# Plant small nuclear ribonucleoprotein E and a nanobody: learning the interface one step at a time

Target, small nuclear ribonucleoprotein E from green plants (possibly one domain of it): MATRVQKIMTQPINLIFRFLQSKQRILVWLYEQPDSRIEGRIIGFDEYMNLVLDDAEEVSVKRKTRKPLGRILLKGDNITLMQTVKQQ
Starting binder, a nanobody: QVQLQESGGGLVQAGGSLRLSCAVSGSVSGIVQVDWYRQAPGKQRELVASLFGRSNTNYADSVKGRFTITRDNAKNTVYLQMNSLKPEDTAVYYCHALKSSAGRPERVNDYWGQGTQVTVSS

The two are predicted to dock like this:
């Protein structure tokens, strides 16, 4: 599990730790769900990339809608990609 | 559903050590994270230490190297070992737990203890 993710996402644990420290909101792409994203702020994580996200929202790309989720646990095996959310 | 009870607070001299305990009871299945927070008078509550999953730990910069969070699964108890204590560490310390519940998405609720006073004299 972790070997494939580490190879694709070089140093993902260091990146996640930086997101947690900076309180940056992130956008998470979900495995086999191309229309759905989860956006939130990381408040906890482990070595398997299981994340606790605060103030989380489910984002539908096709419908351009957002559904508030509150605080959720996102399992690492559902994560394809993480990126920062830039605000102006 | 989850009850958290802190103990081990008290008065200690600067440079001293203290170990806080947080006994966790009730419906403990699904607890994914246990934390220690503290709140000094006139300040906001701040995260001190976190234990996520099996062994992932994080610490506030102000306590890193001095405080250690650990868990005893046989006793359902989480500890905060506080060494090299400073007057700035004076605060009420709170145990905090995050528990997930089944669902899509898995929701996370937080639970708080009542707090234990730590006072570090100079």
């Amino acid at each position: 599990m972790a070997t494939r993710v580490q190879k694709i996402m070089t140093q993902p644990i260091n990146l996640i730790f930086r997101f947690l420290q900076s309180k940056q909101r992130i956008l998470v792409w979900l495995y086999e769900q191309p229309d759905s994203r989860i956006e939130g702020r990381i408040i906890g994580f482990d070595e398997y990339m299981n994340l606790v996200l605060d103030d989380a929202e489910e984002v539908s790309v096709k419908r351009k809608t957002r559904k508030p989720l509150g605080r959720i646990l996102l399992k690492g095996d559902n994560i394809t990609l993480m990126q920062t959310v830039k605000q102006q | 559903q989850v009850q958290l009870q802190e103990s081990g607070g008290g008065l200690v001299q600067a440079g001293g050590s203290l170990r806080l305990s947080c006994a966790v009871s009730g419906s403990v299945s699904g607890i994914v994270q246990v934390d220690w927070y503290r709140q000094a008078p006139g300040k906001q509550r701040e995260l001190v230490a976190s234990l996520f999953g099996r062994s992932n730990t994080n610490y506030a910069d102000s306590v890193k190297g001095r405080f250690t969070i650990t868990r005893d699964n046989a006793k359902n108890t989480v500890y905060l070992q506080m060494n090299s204590l400073k007057p700035e560490d004076t605060a009420v310390y709170y145990c905090h737990a995050l528990k997930s519940s089944a669902g899509r998405p898995e929701r996370v609720n937080d639970y708080w203890g009542q707090g234990t006073q730590v006072t570090v004299s100079s």

Where does the binder sit? In the starting model, it lies mainly against target strands, touching Ile43 to Asp46, Val52, Leu69 and Arg71 to Leu73. Phe17 on a helix and Lys75 in a loop add to the site. This surface is largely hydrophobic, with a few charges at its edges. The binder reaches it with all three of its variable loops, CDR1, CDR2 and CDR3, and CDR3 also pairs backbone to backbone with Leu73 and Arg71.

What kind of evidence is this? Every structure and every binding effect described here is computed; none has been measured at the bench. The score ranks predicted binding, and each step starts from the baseline, the best-ranked design so far. Residues are numbered sequentially along each chain, not by an antibody scheme.

## Gln33Tyr, Ser100Asn and Glu106Arg

What happens when CDR1 takes a tyrosine at 33 while CDR3 takes an asparagine at 100 and an arginine at 106? The triple mutant is far inferior by the score, so the baseline stays. In the baseline, the Gln33 side chain hydrogen-bonds to the backbone of target Ile43, Ser100 rests on Leu73, and Glu106 forms a salt bridge with Lys75. The model no longer places the mutant with confidence, so its new contacts are unknown. Arginine at 106 would bring positive charge towards Lys75, a likely source of repulsion, but the three mutations cannot be separated.

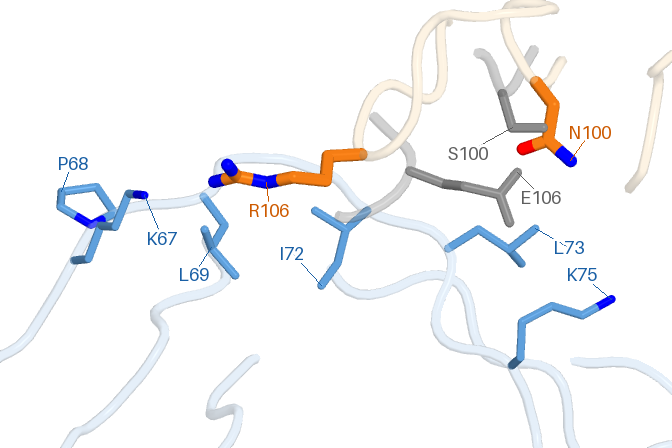
Ser100Asn and Glu106Arg near target residues Leu69, Ile72, Leu73 and Lys75, with the old side chains gray, the new ones orange and the target's residues blue. The close-ups each come from a single predicted structure, whose polar contacts are dashed; the description keeps to bonds found in a majority of the models.

## Phe52Val, Glu106Asp and Val108Ser

Can CDR2 manage with a smaller valine at 52 if CDR3 also changes to aspartate at 106 and serine at 108? By the score this combination is far inferior, and it is not kept. Binder Phe52 covers target Gly44, Phe45 and Asp46, while Val108 nestles among Val52, Arg71, Ile72 and Leu73 of the target. The mutant has no reliable predicted placement. Serine is smaller and more polar than valine, which probably suits that greasy pocket poorly, though any of the three mutations could be responsible.

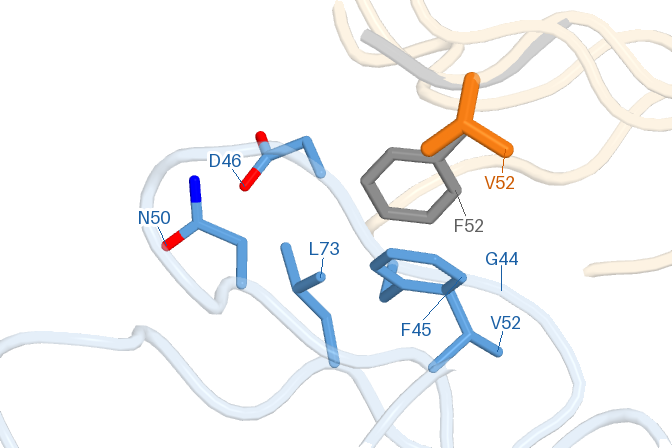
Phe52Val laid onto the earlier design's pose, near target residues Gly44, Phe45, Asp46 and Val52.

## Pro105Gly

What does the proline at 105 in CDR3 contribute, if glycine takes its place alone? The mutant is far inferior by the score, and proline remains. Pro105 sits against target Ile72. Glycine has no side chain to offer there, which may explain part of the loss. The prediction for the mutant is too uncertain to show what replaces the contact, but here a single mutation accounts for the whole drop.

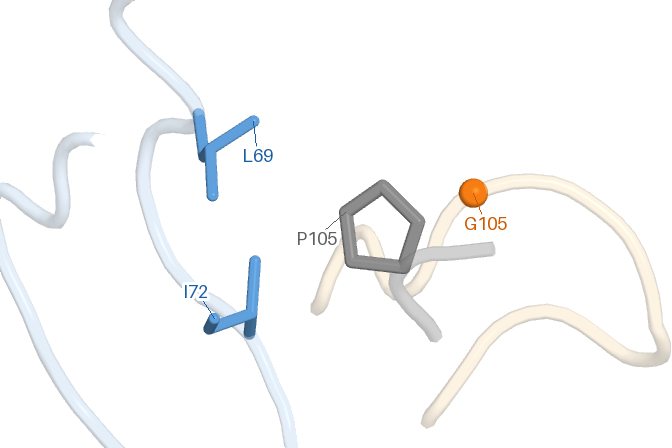
Pro105Gly laid onto the earlier design's pose, near target residues Leu69 and Ile72.

## Phe52Met

How does position 52 in CDR2 respond when the aromatic ring gives way to methionine, with nothing else altered? This mutant is far superior by the score and becomes the new baseline. Met52 still covers target Gly44 and Phe45, gives up Asp46, and now reaches Leu20 on the helix. Nearby, the backbone of Arg54 gains a hydrogen bond to Glu47, Asn56 touches Phe45, and Asn58 hydrogen-bonds to Gln21. Leu98 lets go of Val52. A plausible reason is that methionine's long, flexible, hydrophobic chain suits the surface between Leu20 and Phe45.

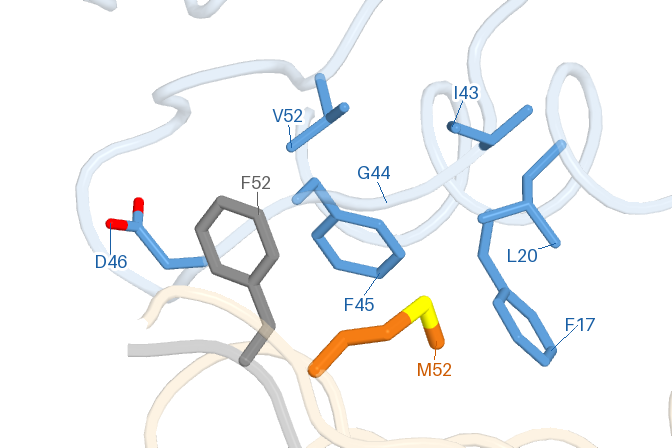
Phe52Met near target residues Leu20, Gly44 and Phe45.

## Asn58Met, Leu98Ile and Asp110Ala

Would a hydrophobic methionine at 58 in CDR2 work, alongside isoleucine at 98 and alanine at 110 in CDR3? The result is far inferior by the score, and the baseline holds. There, Asn58 touches target Phe17 and hydrogen-bonds to Gln21, Leu98 lies on Ile43 and Arg71, and Asp110 pairs with Arg71 in a salt bridge. None of the replacements can be placed dependably. Methionine cannot replace asparagine's side-chain hydrogen bonding, a possible cost next to Gln21, but the blame cannot be assigned to one position.

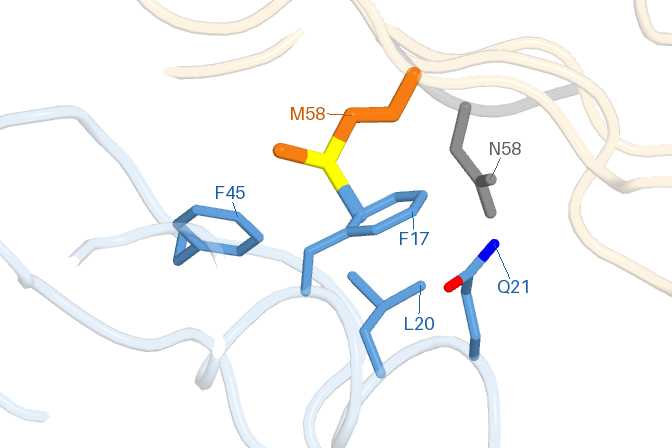
Asn58Met near target residues Phe17, Leu20 and Gln21.

## Asn56Phe, Arg107Tyr and Asp110Gln

What if CDR2 gains a phenylalanine at 56, while CDR3 swaps two charged residues for tyrosine at 107 and glutamine at 110? Taken together, these mutations are superior by the score, and all three carry forward into the new baseline. Phe56 spreads over target Ile13, Phe45, Asp46 and Glu47, where Asn56 met only Phe45. Tyr107 now rests on Ile72 instead of hydrogen-bonding to the backbone of Leu69. There are losses too: Gln110 keeps only a slight contact with Arg71 in place of a salt bridge, and Glu106 loses its salt bridge with Lys75. The added aromatic surface probably outweighs them, but the shares of the three are unknown.

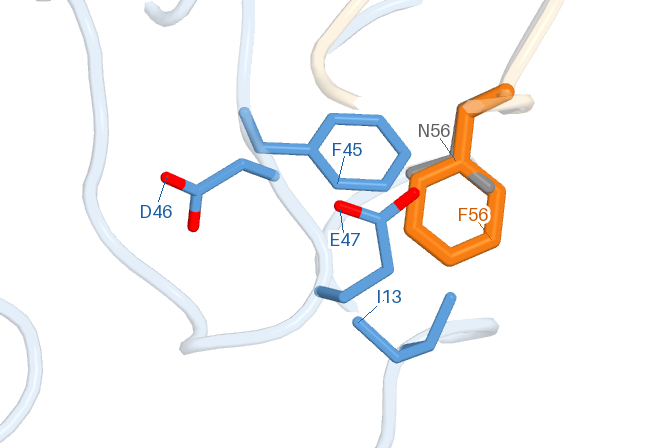
Asn56Phe near target residues Ile13, Phe45, Asp46 and Glu47.

## Gly53Leu, Phe56Leu and Glu106Ile

Can more aliphatic bulk help, with leucine at 53 and 56 in CDR2 and isoleucine at 106 in CDR3? It is inferior by the score, and the baseline is unchanged. Leu53 does pick up target Phe45, Asp46 and Asn50, and Ile106 keeps its backbone pairing with Leu73 while touching Lys75. However, Leu56 gives up Ile13 and Glu47, the backbones of Arg54 and Ser55 lose their hydrogen bonds to Glu47, and Asn58 leaves Leu20. Leucine's smaller side chain may cover less than phenylalanine at 56, although the step does not isolate that effect.

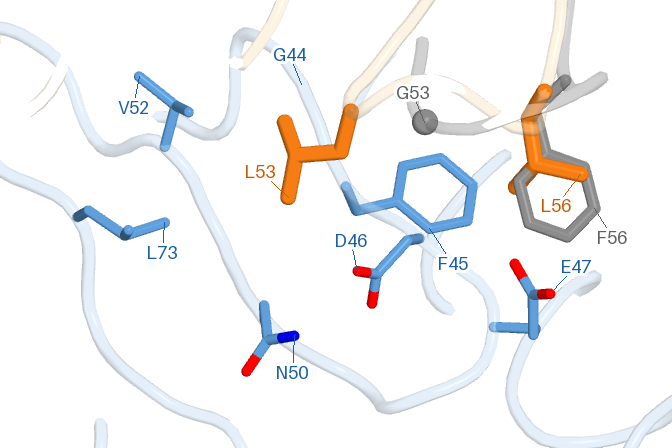
Phe56Leu and Gly53Leu near target residues Phe45, Asp46, Glu47 and Asn50.

## Met52Val, Phe56Asp and Tyr107Ser

How much do the side chains at 52, 56 and 107 matter if they become valine, aspartate and serine together? The triple mutant is far inferior by the score and is dropped. It replaces Met52, which covers target Leu20, Gly44 and Phe45; Phe56, which spans Ile13 to Glu47; and Tyr107, which rests on Ile72. No trustworthy arrangement emerges for the mutant. Aspartate at 56 would place negative charge near Asp46 and Glu47, a likely clash of like charges, but the other two mutations may contribute as much.

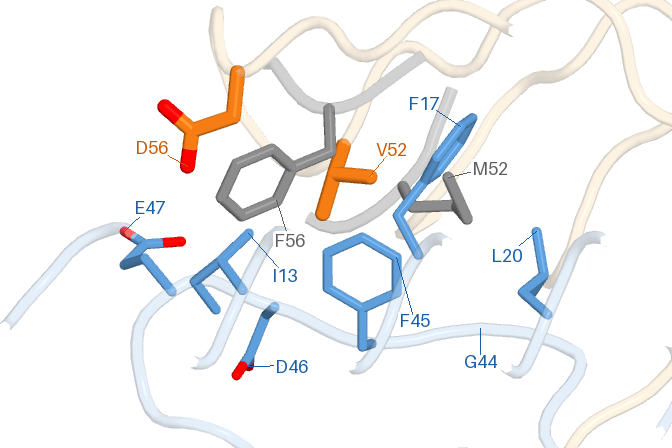
Met52Val and Phe56Asp near target residues Ile13, Leu20, Phe45, Asp46 and Glu47.

## Arg54Tyr, Asn58Ile and Leu98Gln

What follows from tyrosine at 54 and isoleucine at 58 in CDR2, combined with glutamine at 98 in CDR3? The score puts this design far below the baseline: it is far inferior and goes no further. Arg54 contacts target Glu47, Asn58 touches Phe17 and Leu20 and hydrogen-bonds to Gln21, and Leu98 lies on Ile43. The model cannot settle on a pose for the mutant. Glutamine is probably too polar for the spot beside Ile43, yet this set cannot show which mutation does the damage.

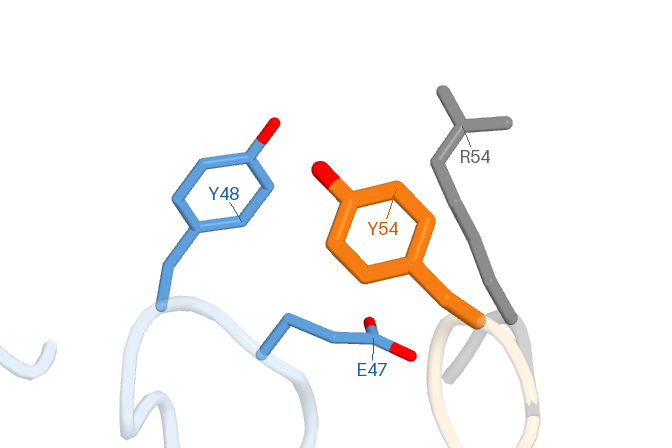
Arg54Tyr laid onto the earlier design's pose, near target residues Glu47 and Tyr48.

## Thr57Met, Ser100Tyr and Pro105Gly

Do larger side chains at 57 and 100 change the picture when glycine also replaces Pro105? They leave the design far inferior by the score, and the baseline stands. Thr57 makes only a light contact with target Phe17, Ser100 rests on Leu73, and Pro105 on Ile72. The mutant's interface is not confidently predicted. Pro105Gly alone is already far inferior in the starting design, so it may be enough here too, leaving Thr57Met and Ser100Tyr unjudged.

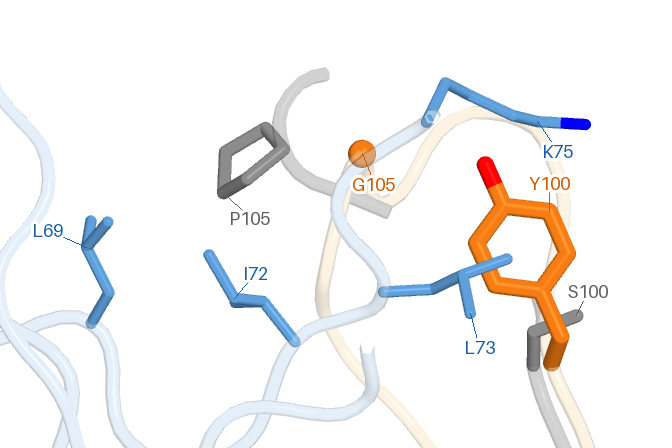
Ser100Tyr and Pro105Gly laid onto the earlier design's pose, near target residues Ile72 and Leu73.

## Arg54Tyr

And if tyrosine replaces Arg54 by itself? The single mutant is far inferior by the score, so arginine stays. Arg54 touches target Glu47 and also bonds to it through its backbone. The mutant's pose is too uncertain to reveal what becomes of either contact. Tyrosine lacks arginine's positive charge, which plausibly favors the neighborhood of the acidic Glu47.

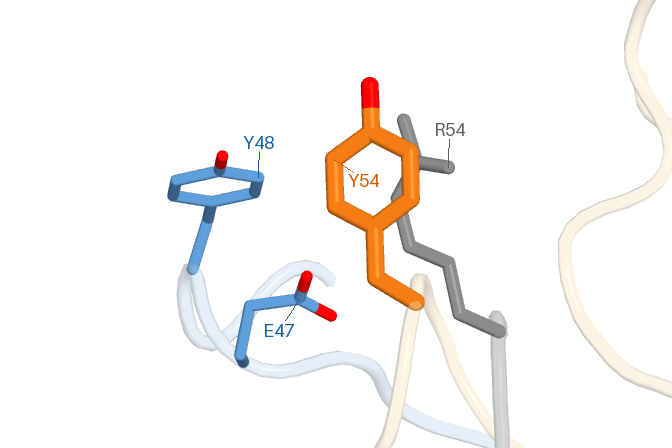
Arg54Tyr near target residues Glu47 and Tyr48.

## Gln33Ile, Val108Tyr and Gln110Glu

Could isoleucine at 33 in CDR1 pair well with tyrosine at 108 and glutamate at 110 in CDR3? That combination is far inferior by the score, and nothing is carried over. Gln33 hydrogen-bonds through its side chain to the backbone of target Ile43, which isoleucine cannot do. Val108 fits among Val52, Arg71, Ile72 and Leu73, while Gln110 hardly meets Arg71. With no dependable pose for the mutant, the lost hydrogen bond is only one candidate cause.

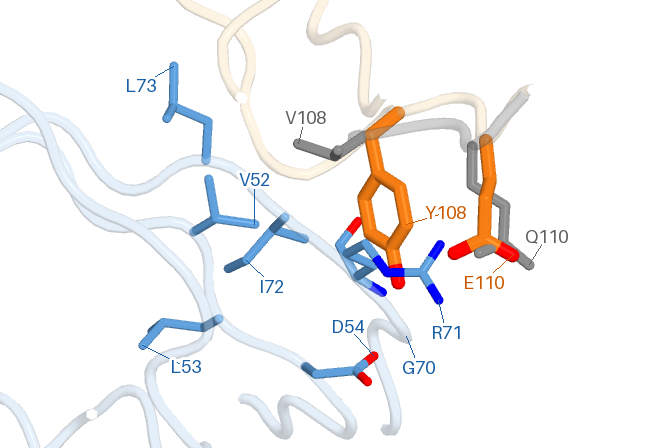
Val108Tyr and Gln110Glu laid onto the earlier design's pose, near target residues Val52, Arg71, Ile72 and Leu73.

## Phe56Gln

What does the ring at 56 do on its own, when glutamine replaces it? The mutant is inferior by the score, and phenylalanine is retained. Gln56 still touches target Phe45 and Asp46 but loses Ile13 and Glu47. Met52 also leaves Leu20, Arg54 no longer rests on Glu47, and the backbone bond from Ser55 to Glu47 disappears. Glutamine's polar chain is probably a weaker partner for Ile13 and Phe45 than an aromatic ring.

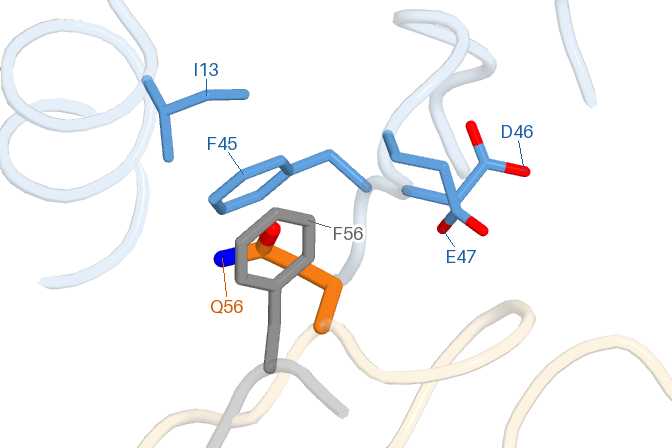
Phe56Gln near target residues Ile13, Phe45, Asp46 and Glu47.

## Gly53Ser

Is there room for a small polar side chain at 53 in CDR2? Serine there is far inferior by the score, and glycine stays. Ser53 gains a hydrogen bond to target Glu47, Leu98 regains Val52, and Gln110 settles on Arg71. In exchange, Met52 loses Leu20 and Arg54 loses both its contacts with Glu47. The contacts do not fully explain so large a drop; one new hydrogen bond evidently does not guarantee a better prediction.

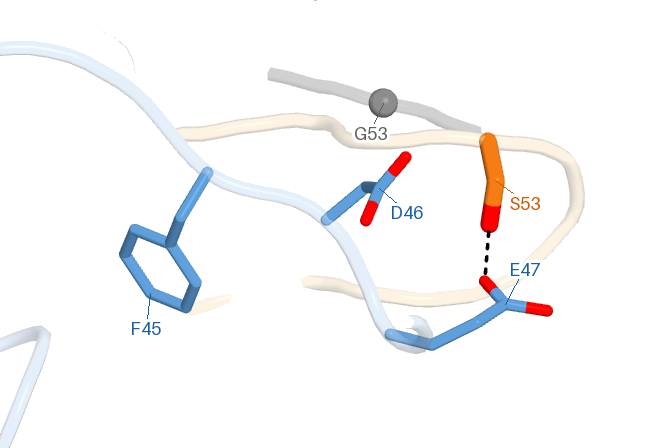
Gly53Ser near target residues Phe45, Asp46 and Glu47.

## Met52Ile, Arg54Lys and Asn58Gln

Do three conservative changes in CDR2, to isoleucine at 52, lysine at 54 and glutamine at 58, preserve the interface? The set is far inferior by the score, and the baseline remains. Its Met52 covers target Leu20, Gly44 and Phe45, Arg54 contacts Glu47, and Asn58 bonds to Gln21. The mutant lacks a confident placement. Isoleucine's shorter, branched chain may not reach as methionine does, but the step cannot single it out. Similar chemistry is clearly no guarantee of a similar score.

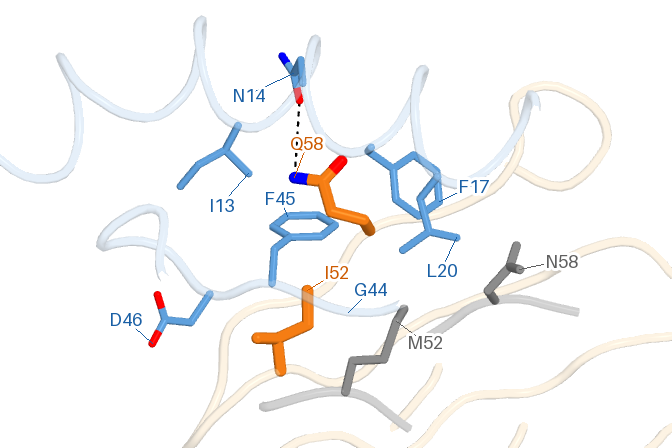
Met52Ile and Asn58Gln near target residues Phe17, Leu20, Gly44 and Phe45.

## Met52Ile, Pro105Lys and Val108Ile

What if isoleucine goes in at both 52 and 108, with lysine at 105? This design is far inferior by the score and is set aside. Met52 and Val108 both lie on hydrophobic parts of the target, and Pro105 rests on Ile72. The prediction gives no firm view of the replacements. Lysine's charge probably sits badly against Ile72, though the two isoleucines may also matter.

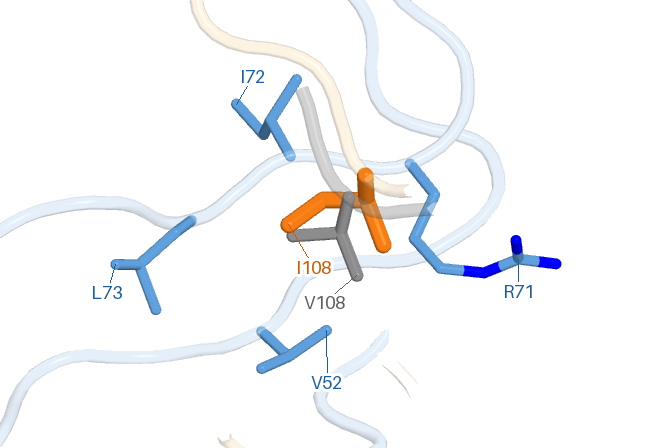
Val108Ile laid onto the earlier design's pose, near target residues Val52, Arg71, Ile72 and Leu73.

## Tyr107Asp

Does position 107 in CDR3 tolerate an acidic side chain in place of tyrosine? Aspartate alone is far inferior by the score, and the baseline keeps Tyr107. That tyrosine lies on target Ile72. The mutant's pose is not reliable, but a small, charged side chain is likely a poor substitute for an aromatic ring on a hydrophobic neighbor.

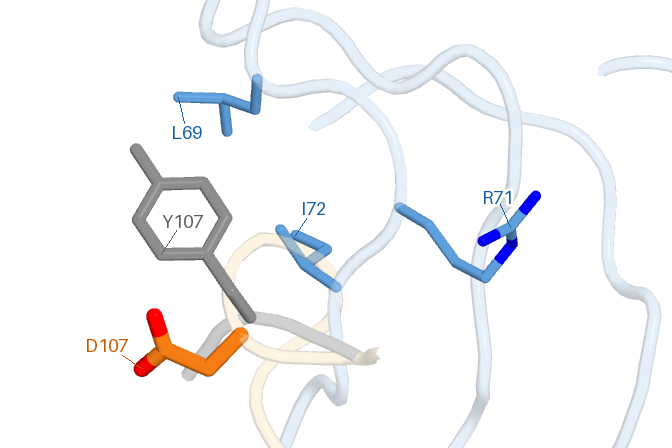
Tyr107Asp laid onto the earlier design's pose, near target residues Arg71 and Ile72.

## The design that remains

Which design ranks best overall? It is the start plus Phe52Met, Asn56Phe, Arg107Tyr and Asp110Gln, and it is far superior to the start by the score.

Final binder: QVQLQESGGGLVQAGGSLRLSCAVSGSVSGIVQVDWYRQAPGKQRELVASLMGRSFTNYADSVKGRFTITRDNAKNTVYLQMNSLKPEDTAVYYCHALKSSAGRPEYVNQYWGQGTQVTVSS

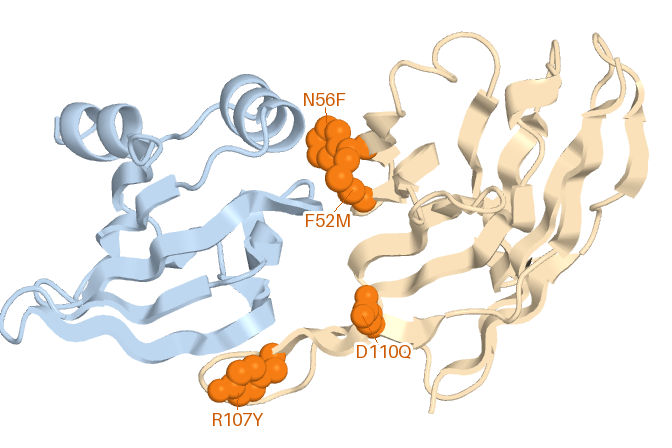
The whole final complex, with the target pale blue, the binder pale orange and the side chains that differ from the start shown as orange spheres.

## What this target wants from a binder

Which positions carry the predicted interface? In CDR2, the predictions favor methionine at 52, lying on target Leu20, Gly44 and Phe45. It outranks phenylalanine directly; valine and isoleucine appear only in losing combinations. Position 56 favors a broad aromatic over Ile13 and Phe45: glutamine alone is inferior there, and leucine and aspartate fail in company. Keep glycine at 53 and arginine at 54, since Gly53Ser and Arg54Tyr each do harm alone. Asn58, beside Phe17, Leu20 and Gln21, is best left as it is, although its replacements are never tested singly.

What does CDR3 need? Proline at 105 and tyrosine at 107 both rest on Ile72, and Pro105Gly and Tyr107Asp each lower the ranking sharply. Val108, with its hydrophobic contacts and backbone pairing to Arg71, looks worth keeping, as do Leu98 against Ile43, Ser100 against Leu73, and Gln33 in CDR1; the evidence for these comes only from combined mutations. Glu106 is similar, but its salt bridge with Lys75 seems dispensable, because a superior design lacks it. So does the one between Asp110 and Arg71.

What should be avoided? The predictions speak against charge facing Ile72, and against trading CDR2's contacts around Glu47 and Leu20 for a single new hydrogen bond. They favor hydrophobic side chains of the right shape over the strands and helix, with polar groups kept where they already have partners.